# Nanobody design against Baculoviral IAP repeat-containing protein 5

The target is isoform 5 of Baculoviral IAP repeat-containing protein 5.

Target sequence: MGAPTLPPAWQPFLKDHRISTFKNWPFLEGCACTPERMAEAGFIHCPTENEPDLAQCFFCFKELEGWEPDDDPIEEHKKHSSGCAFLSVKKQFEELTLGEFLKLVRETLPPPRSFIR

Starting nanobody (VHH) sequence: EVQLLESGGGLVQPGGSLRLSCAASGRTDHIRRMGWFRQAPGKGREFVATIILSNGDTYYGDSVKGRFTISRDNSKNTAYLQMNSLRAEDTAVYYCAAGEAAYLFIDDPEWYDYWGQGTQVTVSS

Modelled complex:
């Protein structure tokens, strides 16, 4: 049995799913902000016509753009969204036991409606 | 500050087709997905389909896979739901929804930030 199978709604918790969102990402081998490093920091690729390098943290929804090859994605995430609970997680989601996962979700999941008046 | 305007509902016979549209207006620059939920009388909202605006990835509820197709036109801030091979069980009010989260909890109505007024789809012979 490999990594746990998750419903589609939960798949962004998997690093490999986040990596898969980086389809035309310009910073590859030799850069600090590769798709793997971006995904490790919690980011998914959300390009727009005007912002082709827009990245969103899957968990706190903070969006960053204007990436440069030497940017460290974890440090950029901490700088711009220091309160994101994903940043305090020491293990990859795939390495958590079921009990650890449920505790993390219960204690750290963001509110479902971020734009309630 | 985001408004969703739905259109395209109506009465159709089993096996027929309808196409729903949902136009987003207002402060749309933070919307990352658009989709539909439906609600039949006495039931909760059921996930129908969602499209990720950045890349066009699509997700469908199990009951509509293969019959419904979601698409978008980013230049018009509009999503479309093509509904084919309609059945009586598809009768419901269809609500357009939009969210700022791109992928998280795509089938959960609590994780969509903006909602349309709903449009009735009735499939009856």
């Amino acid at each position: 049995m490999g990594a746990p199978t998750l419903p589609p709604a939960w798949q962004p918790f998997l690093k490999d799913h986040r990596i898969s969102t980086f389809k035309n990402w310009p910073f590859l081998e030799g850069c600090a902000c590769t798709p793997e490093r971006m995904a490790e920091a919690g980011f998914i690729h959300c390009p727009t016509e005007n912002e082709p390098d827009l990245a969103q943290c899957f968990f706190c929804f903070k969006e960053l753009e204007g990436w440069e090859p030497d940017d460290d994605p974890i440090e950029e995430h901490k700088k711009h969204s220091s309160g994101c609970a994903f940043l305090s997680v020491k293990k990859q989601f795939e390495e958590l036991t079921l009990g650890e996962f449920l505790k993390l979700v219960r204690e750290t999941l963001p509110p479902p409606r971020s734009f309630i008046r | 500050e985001v408004q969703l305007l739905e259109s395209g509902g109506g009465l159709v016979q089993p096996g027929g087709s309808l196409r729903l549209s949902c136009a987003a207006s207002g402060r749309t620059d933070h919307i990352r997905r658009m989709g539909w939920f439906r609600q039949a009388p006495g039931k909760g909202r059921e996930f129908v389909a969602t499209i990720i605006l950045s890349n066009g990835d699509t997700y469908y509820g199990d009951s509509v896979k293969g019959r419904f197709t979601i698409s978008r036109d980013n230049s018009k801030n509009t999503a479309y739901l093509q509904m084919n091979s309609l059945r009586a069980e598809d009768t419901a009010v269809y609500y357009c929804a939009a969210g700022e989260a791109a992928y998280l909890f795509i089938d959960d109505p609590e994780w969509y930030d903006y909602w349309g007024q709903g449009t009735q789809v009735t499939v009856s012979s």

Every structure and every effect on binding described here comes from computation, and none has been measured.

## CDR1 and the area around target E63

The first mutant, R32→Y in CDR1 (numbering is sequential along each chain), ranks worse than the starting design. Binder R32 forms a salt bridge with target E63. The tyrosine hydrogen-bonds to that glutamate and lies against it and target C46 and L54, while binder H30 gains a hydrogen bond and closer contact with E63. The added contacts apparently do not make up for the lost charge pair, and the starting design remains the running best.

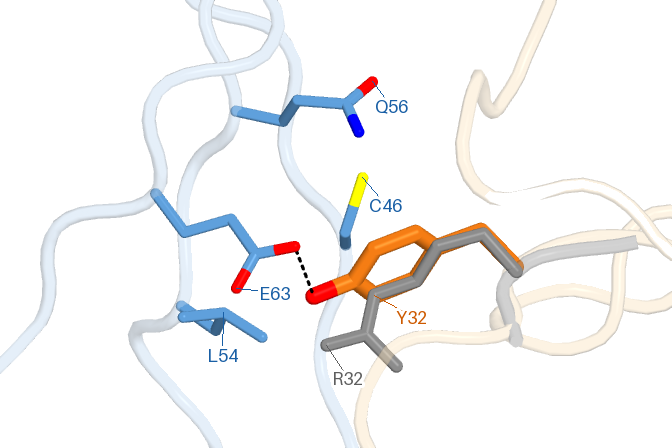
R32→Y beside target C46, L54, Q56 and E63, with the old side chain in gray, the new one in orange and target residues in blue. Each close-up shows one of several predicted models, with close polar atoms joined by dashes; the text goes by what most predictions agree on, which may be fewer bonds.

Combining R32→S with E110→A in CDR3 is predicted to impair binding severely. Serine is too short and uncharged to replace the salt bridge to target E63, whereas binder E110 only grazes target P112 and R113. The mutant cannot be placed reliably on the target, so its new contacts are unknown. Losing the arginine is the likelier cause, though the mutations are not separated.

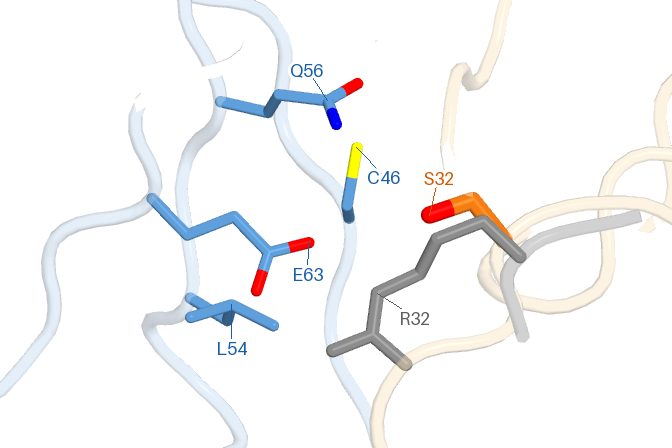
R32→S with target C46, L54, Q56 and E63.

With H30→K in CDR1 and A102→H in CDR3, predicted affinity decreases sharply, and no dependable binding mode emerges. In the running best, binder H30 makes only glancing contact with target E63, while the backbone of A102 hydrogen-bonds to target Q56. A backbone held that close may leave little room for a histidine ring, although the lysine could also contribute.

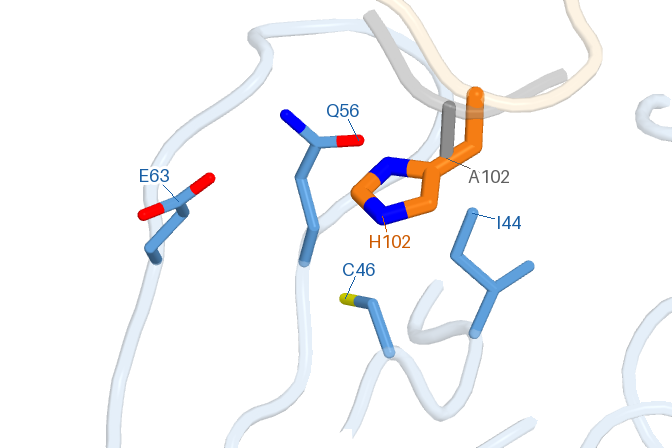
A102→H with target I44, C46, Q56 and E63.

## CDR3 beside target L109

W111→F in CDR3 outperforms the running best in silico. The tryptophan spreads across target F61, L109, P110 and P112. Of these, the smaller phenylalanine retains only L109, and elsewhere binder I106 gains contact with target A9. The contacts alone do not explain the gain, but a smaller ring may let the loop settle more comfortably. F111 is carried forward.

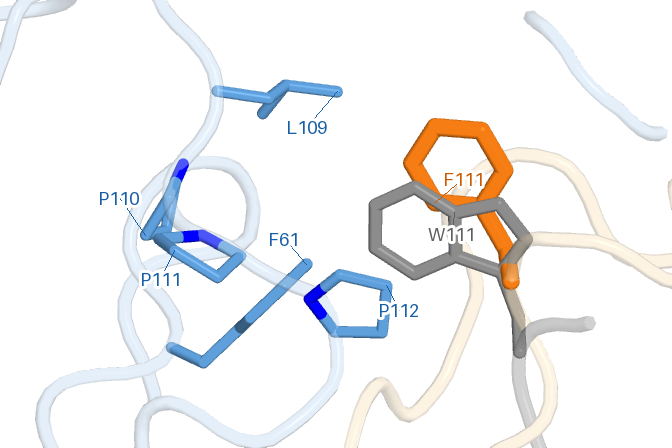
W111→F with target F61, L109, P110, P111 and P112.

## CDR3 at target H17 and F61

The mutant carrying Y59→R in CDR2 and Y103→Q in CDR3 ranks far lower than the new running best. Binder Y59 rests on target P8, and Y103 fits against target P12, H17, T21 and I44. Both rings give way to flexible polar side chains, and the modelled complex becomes uncertain. Lost aromatic packing is a plausible cause at either site.

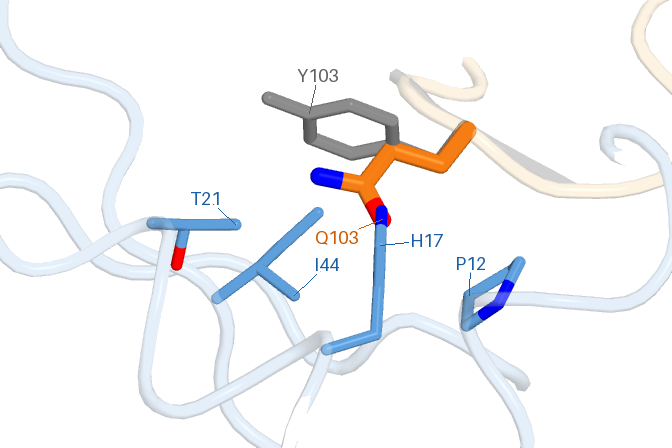
Y103→Q overlaid on the earlier design's pose, with target P12, H17, T21 and I44.

Y103→R alone also underperforms in silico by a wide margin, leaving no trustworthy placement of the binder. A change at this position is therefore enough to disrupt the predicted interface. A long, positively charged side chain seems poorly suited to the surface that tyrosine covers, which combines target H17 and T21 with nonpolar P12 and I44.

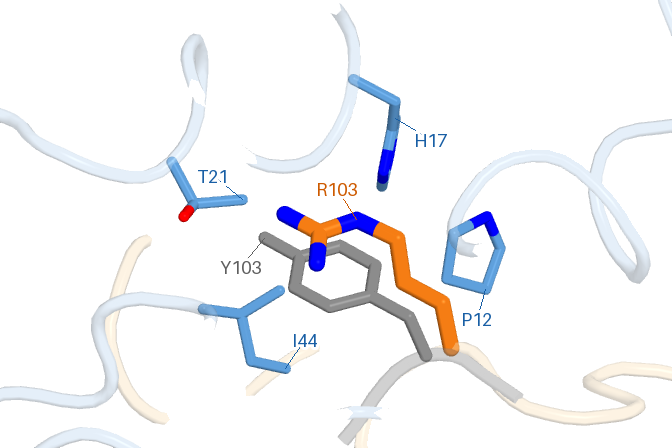
Y103→R overlaid on the earlier design's pose, with target P12, H17, T21 and I44.

Together, the CDR3 mutations A101→Y and L104→F rank far worse. Binder A101 touches target F61, and L104 nestles among target F13, F58, F61 and L109. Extra rings might seem a good match for such an aromatic patch, yet the mutant has no well-defined bound arrangement. The existing side chains may already fill the space, so that one or both replacements crowd it.

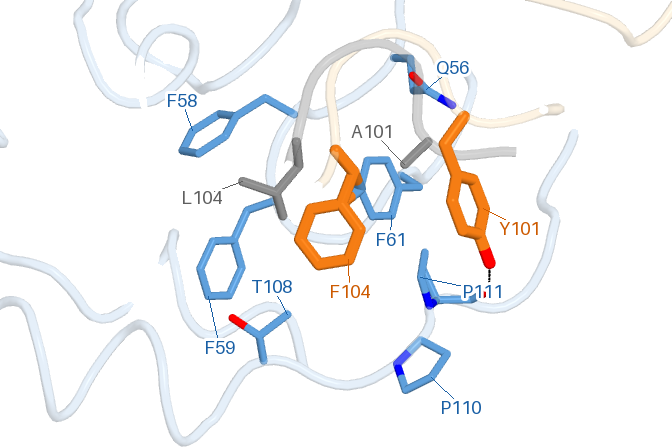
L104→F and A101→Y with target residues including Q56, F58, F59 and F61.

Predicted affinity decreases steeply with H30→F and A101→I. Binder H30 only brushes target F115 in the running best, while A101 sits directly against target F61. The mutant's structure is too uncertain to read contacts from. Both larger residues tried at 101 appear in much poorer designs, which suggests a tight space, but neither is tested alone.

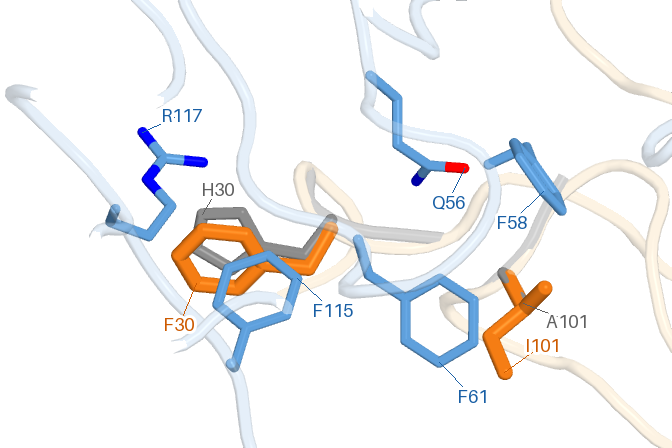
A101→I and H30→F overlaid on the earlier design's pose, with target Q56, F58, F61, F115 and R117.

Y103→W ranks lower than the running best. Tryptophan meets the same target residues as tyrosine, namely P12, H17, T21 and I44, so the contacts offer no clear explanation. Keeping an aromatic ring costs less than introducing arginine, but the added bulk reaches no new partner.

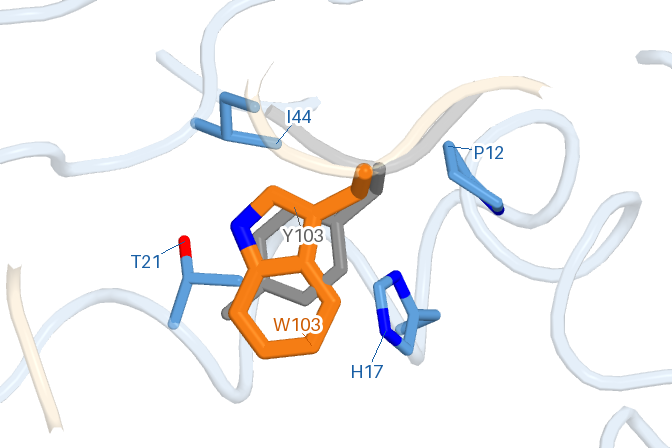
Y103→W with target P12, H17, T21 and I44.

## CDR3 along the target's N-terminal helix

I106→E is predicted to impair binding greatly. The isoleucine covers target P8 and A9, and with glutamate the binder finds no convincing position. Neither target side chain can pair with a carboxylate, so the likely problem is a charge drawn out of water onto a nonpolar surface.

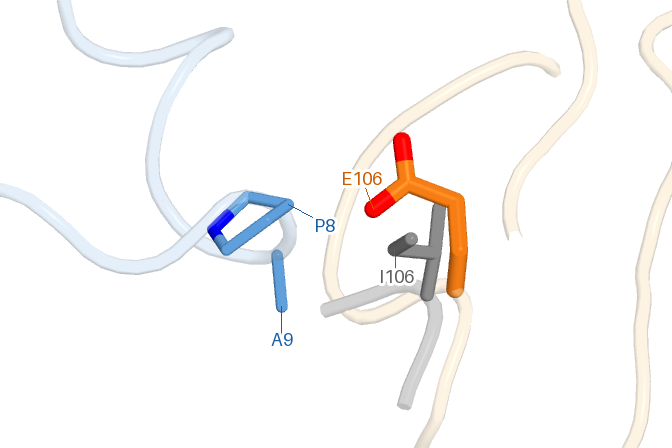
I106→E with target P8 and A9.

F105→Y adds only a hydroxyl group and ranks far worse. Binder F105 makes a backbone-to-backbone hydrogen bond with target A9 and lies among target A9, W10, F13, V105 and L109. Tyrosine preserves the hydrogen bond but keeps close packing only with W10 and L109. Binder F111 also loses its contact with target L109, while R32 gains one with target C46. This hydrophobic site appears unable to accommodate the hydroxyl without shifting the ring and its neighbors.

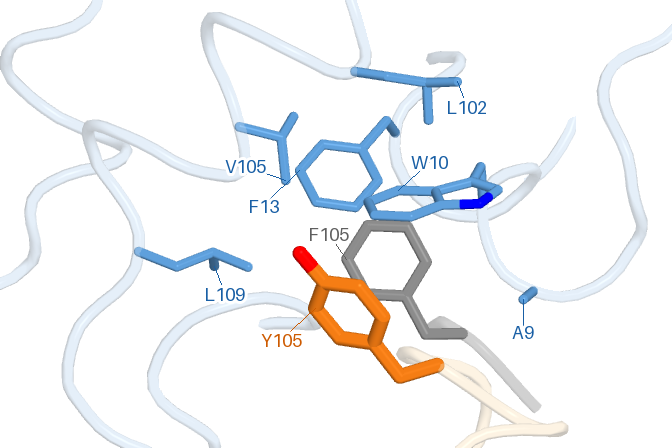
F105→Y with target A9, W10, F13, L102, V105 and L109.

With I106→F, predicted affinity increases. Phenylalanine touches target P8 and A9 just as isoleucine does, and binder F105 gives up its packing against A9 while keeping the backbone hydrogen bond. No new partner accounts for the gain, but aromatic rings often stack well on proline, and a flat face may cover this spot better. Together with the glutamate result, this suggests a preference for nonpolar side chains. F106 joins F111 in the running best.

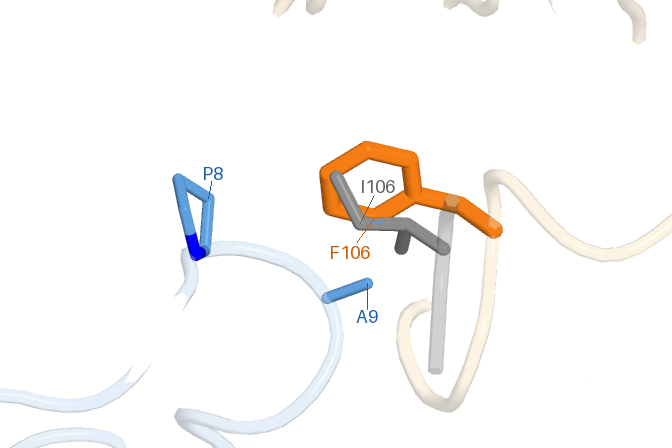
I106→F with target P8 and A9.

## Polar contacts at target H17 and Q56

The CDR3 double mutant E100→K and Y103→E ranks higher than the running best. Lysine at 100 keeps the backbone hydrogen bond to target Q56 but loses the salt bridge that glutamate makes with target R113. At 103, glutamate stays against target I44 and exchanges the tyrosine's packing with P12, H17 and T21 for a hydrogen bond to H17. Binder S54 also loses contact with target P47.

A carboxylate is a good acceptor for a histidine side chain, so the new bond may outweigh these losses. Neither mutation is tested alone, however, and the credit belongs to the pair. Both are carried forward, showing that position 103 need not be aromatic in this setting.

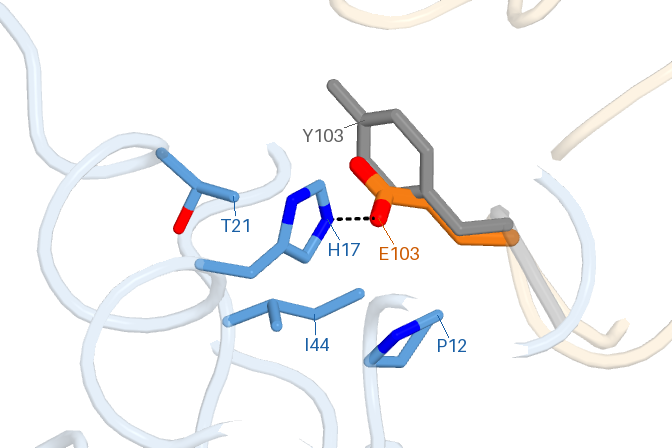
Y103→E with target P12, H17, T21 and I44.

S54→T in CDR2, combined with E103→N, underperforms heavily in silico. Threonine maintains the serine's contact with target C46. Asparagine loses both the hydrogen bond to target H17 and the contact with I44, touching P12 instead. The visible changes point to position 103, where a shorter, neutral side chain may be unable to do the glutamate's job, though a cost from threonine cannot be excluded.

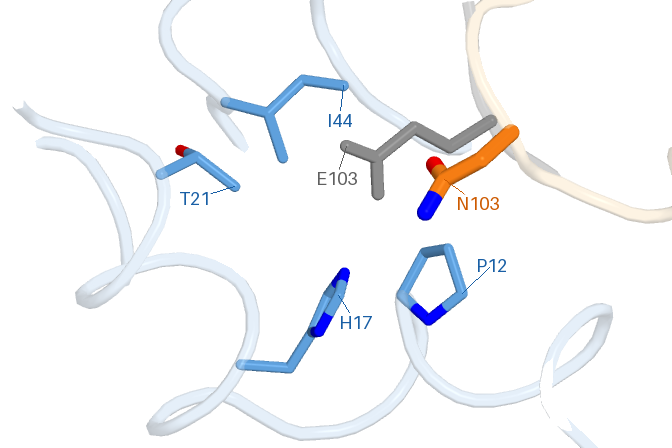
E103→N with target P12, H17, T21 and I44.

## The target's N-terminal helix and C-terminal loop

Pairing F105→H with F111→V causes a large decrease in predicted affinity. In the running best, binder F105 lies against target W10 and F13, and F111 against target L109. Histidine is more polar and valine has less reach, so each could weaken hydrophobic packing. The mutant yields no reliable complex in which to distinguish their effects.

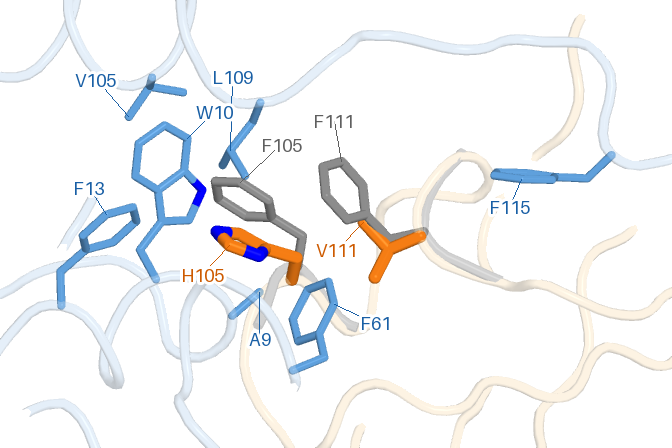
F105→H and F111→V overlaid on the earlier design's pose, with target residues including A9, W10, F13, F61 and L109.

The mutant with Y59→F in CDR2 and D113→T in CDR3 ranks about level with the running best. Phenylalanine preserves the contact with target P8, suggesting that the tyrosine hydroxyl matters little. Binder D113 has no consistent target partner, and threonine adds contact with target R113 without an evident benefit. The two effects could also cancel, and neither mutation is kept.

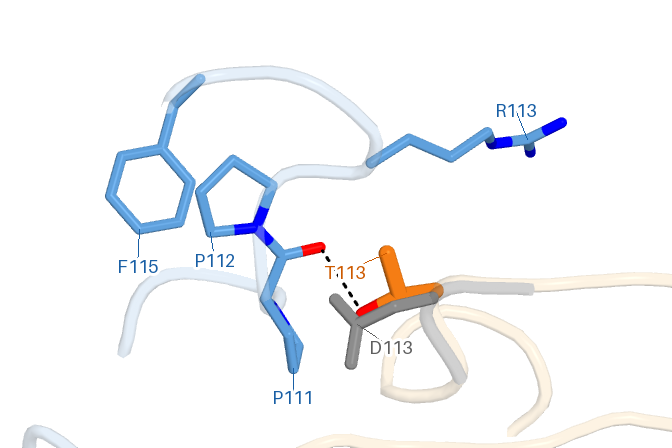
Binder D113→T with target P111, P112, R113 and F115.

## The interface as a whole

The best design overall carries E100→K, Y103→E, I106→F and W111→F. It ranks far better than the starting design, and its interface is predicted with confidence.

Final sequence: EVQLLESGGGLVQPGGSLRLSCAASGRTDHIRRMGWFRQAPGKGREFVATIILSNGDTYYGDSVKGRFTISRDNSKNTAYLQMNSLRAEDTAVYYCAAGKAAELFFDDPEFYDYWGQGTQVTVSS

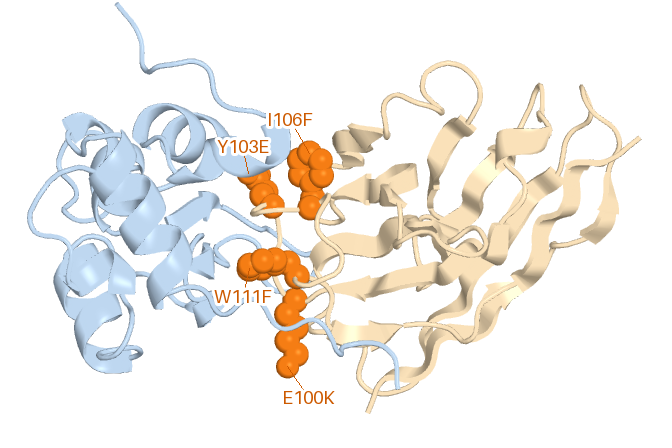
The whole final complex, with the target in pale blue, the binder in pale orange and the side chains that differ from the start as orange spheres.

The predictions favor a binder whose CDR3 supplies a closely fitted hydrophobic surface. Binder L104 sits among target P12, F13, F58 and F61, and F105 meets target W10 and F13 while its backbone bonds to A9. Phenylalanine is preferred to isoleucine at 106, over target P8 and A9, and to tryptophan at 111, beside target L109. Alanine appears to suit 101 and 102, although that evidence comes from double mutants.

Around this core, the favored polar contacts are a salt bridge from binder R32 to target E63, backbone hydrogen bonds from 100 and 102 to target Q56, and a hydrogen bond from E103 to target H17. E103 is supported only in combination with K100. In CDR2, the best design retains S54 against target C46 and an aromatic ring at 59 against target P8.

The predictions argue against replacing binder R32, adding a hydroxyl to F105, placing a negative charge at 106, or putting arginine or tryptophan at 103. With less certainty, they also disfavor neutral amides at 103 and extra bulk at 101, 102 and 104. Overall, they favor side chains matched to each site in size and polarity over those that simply touch more of the target.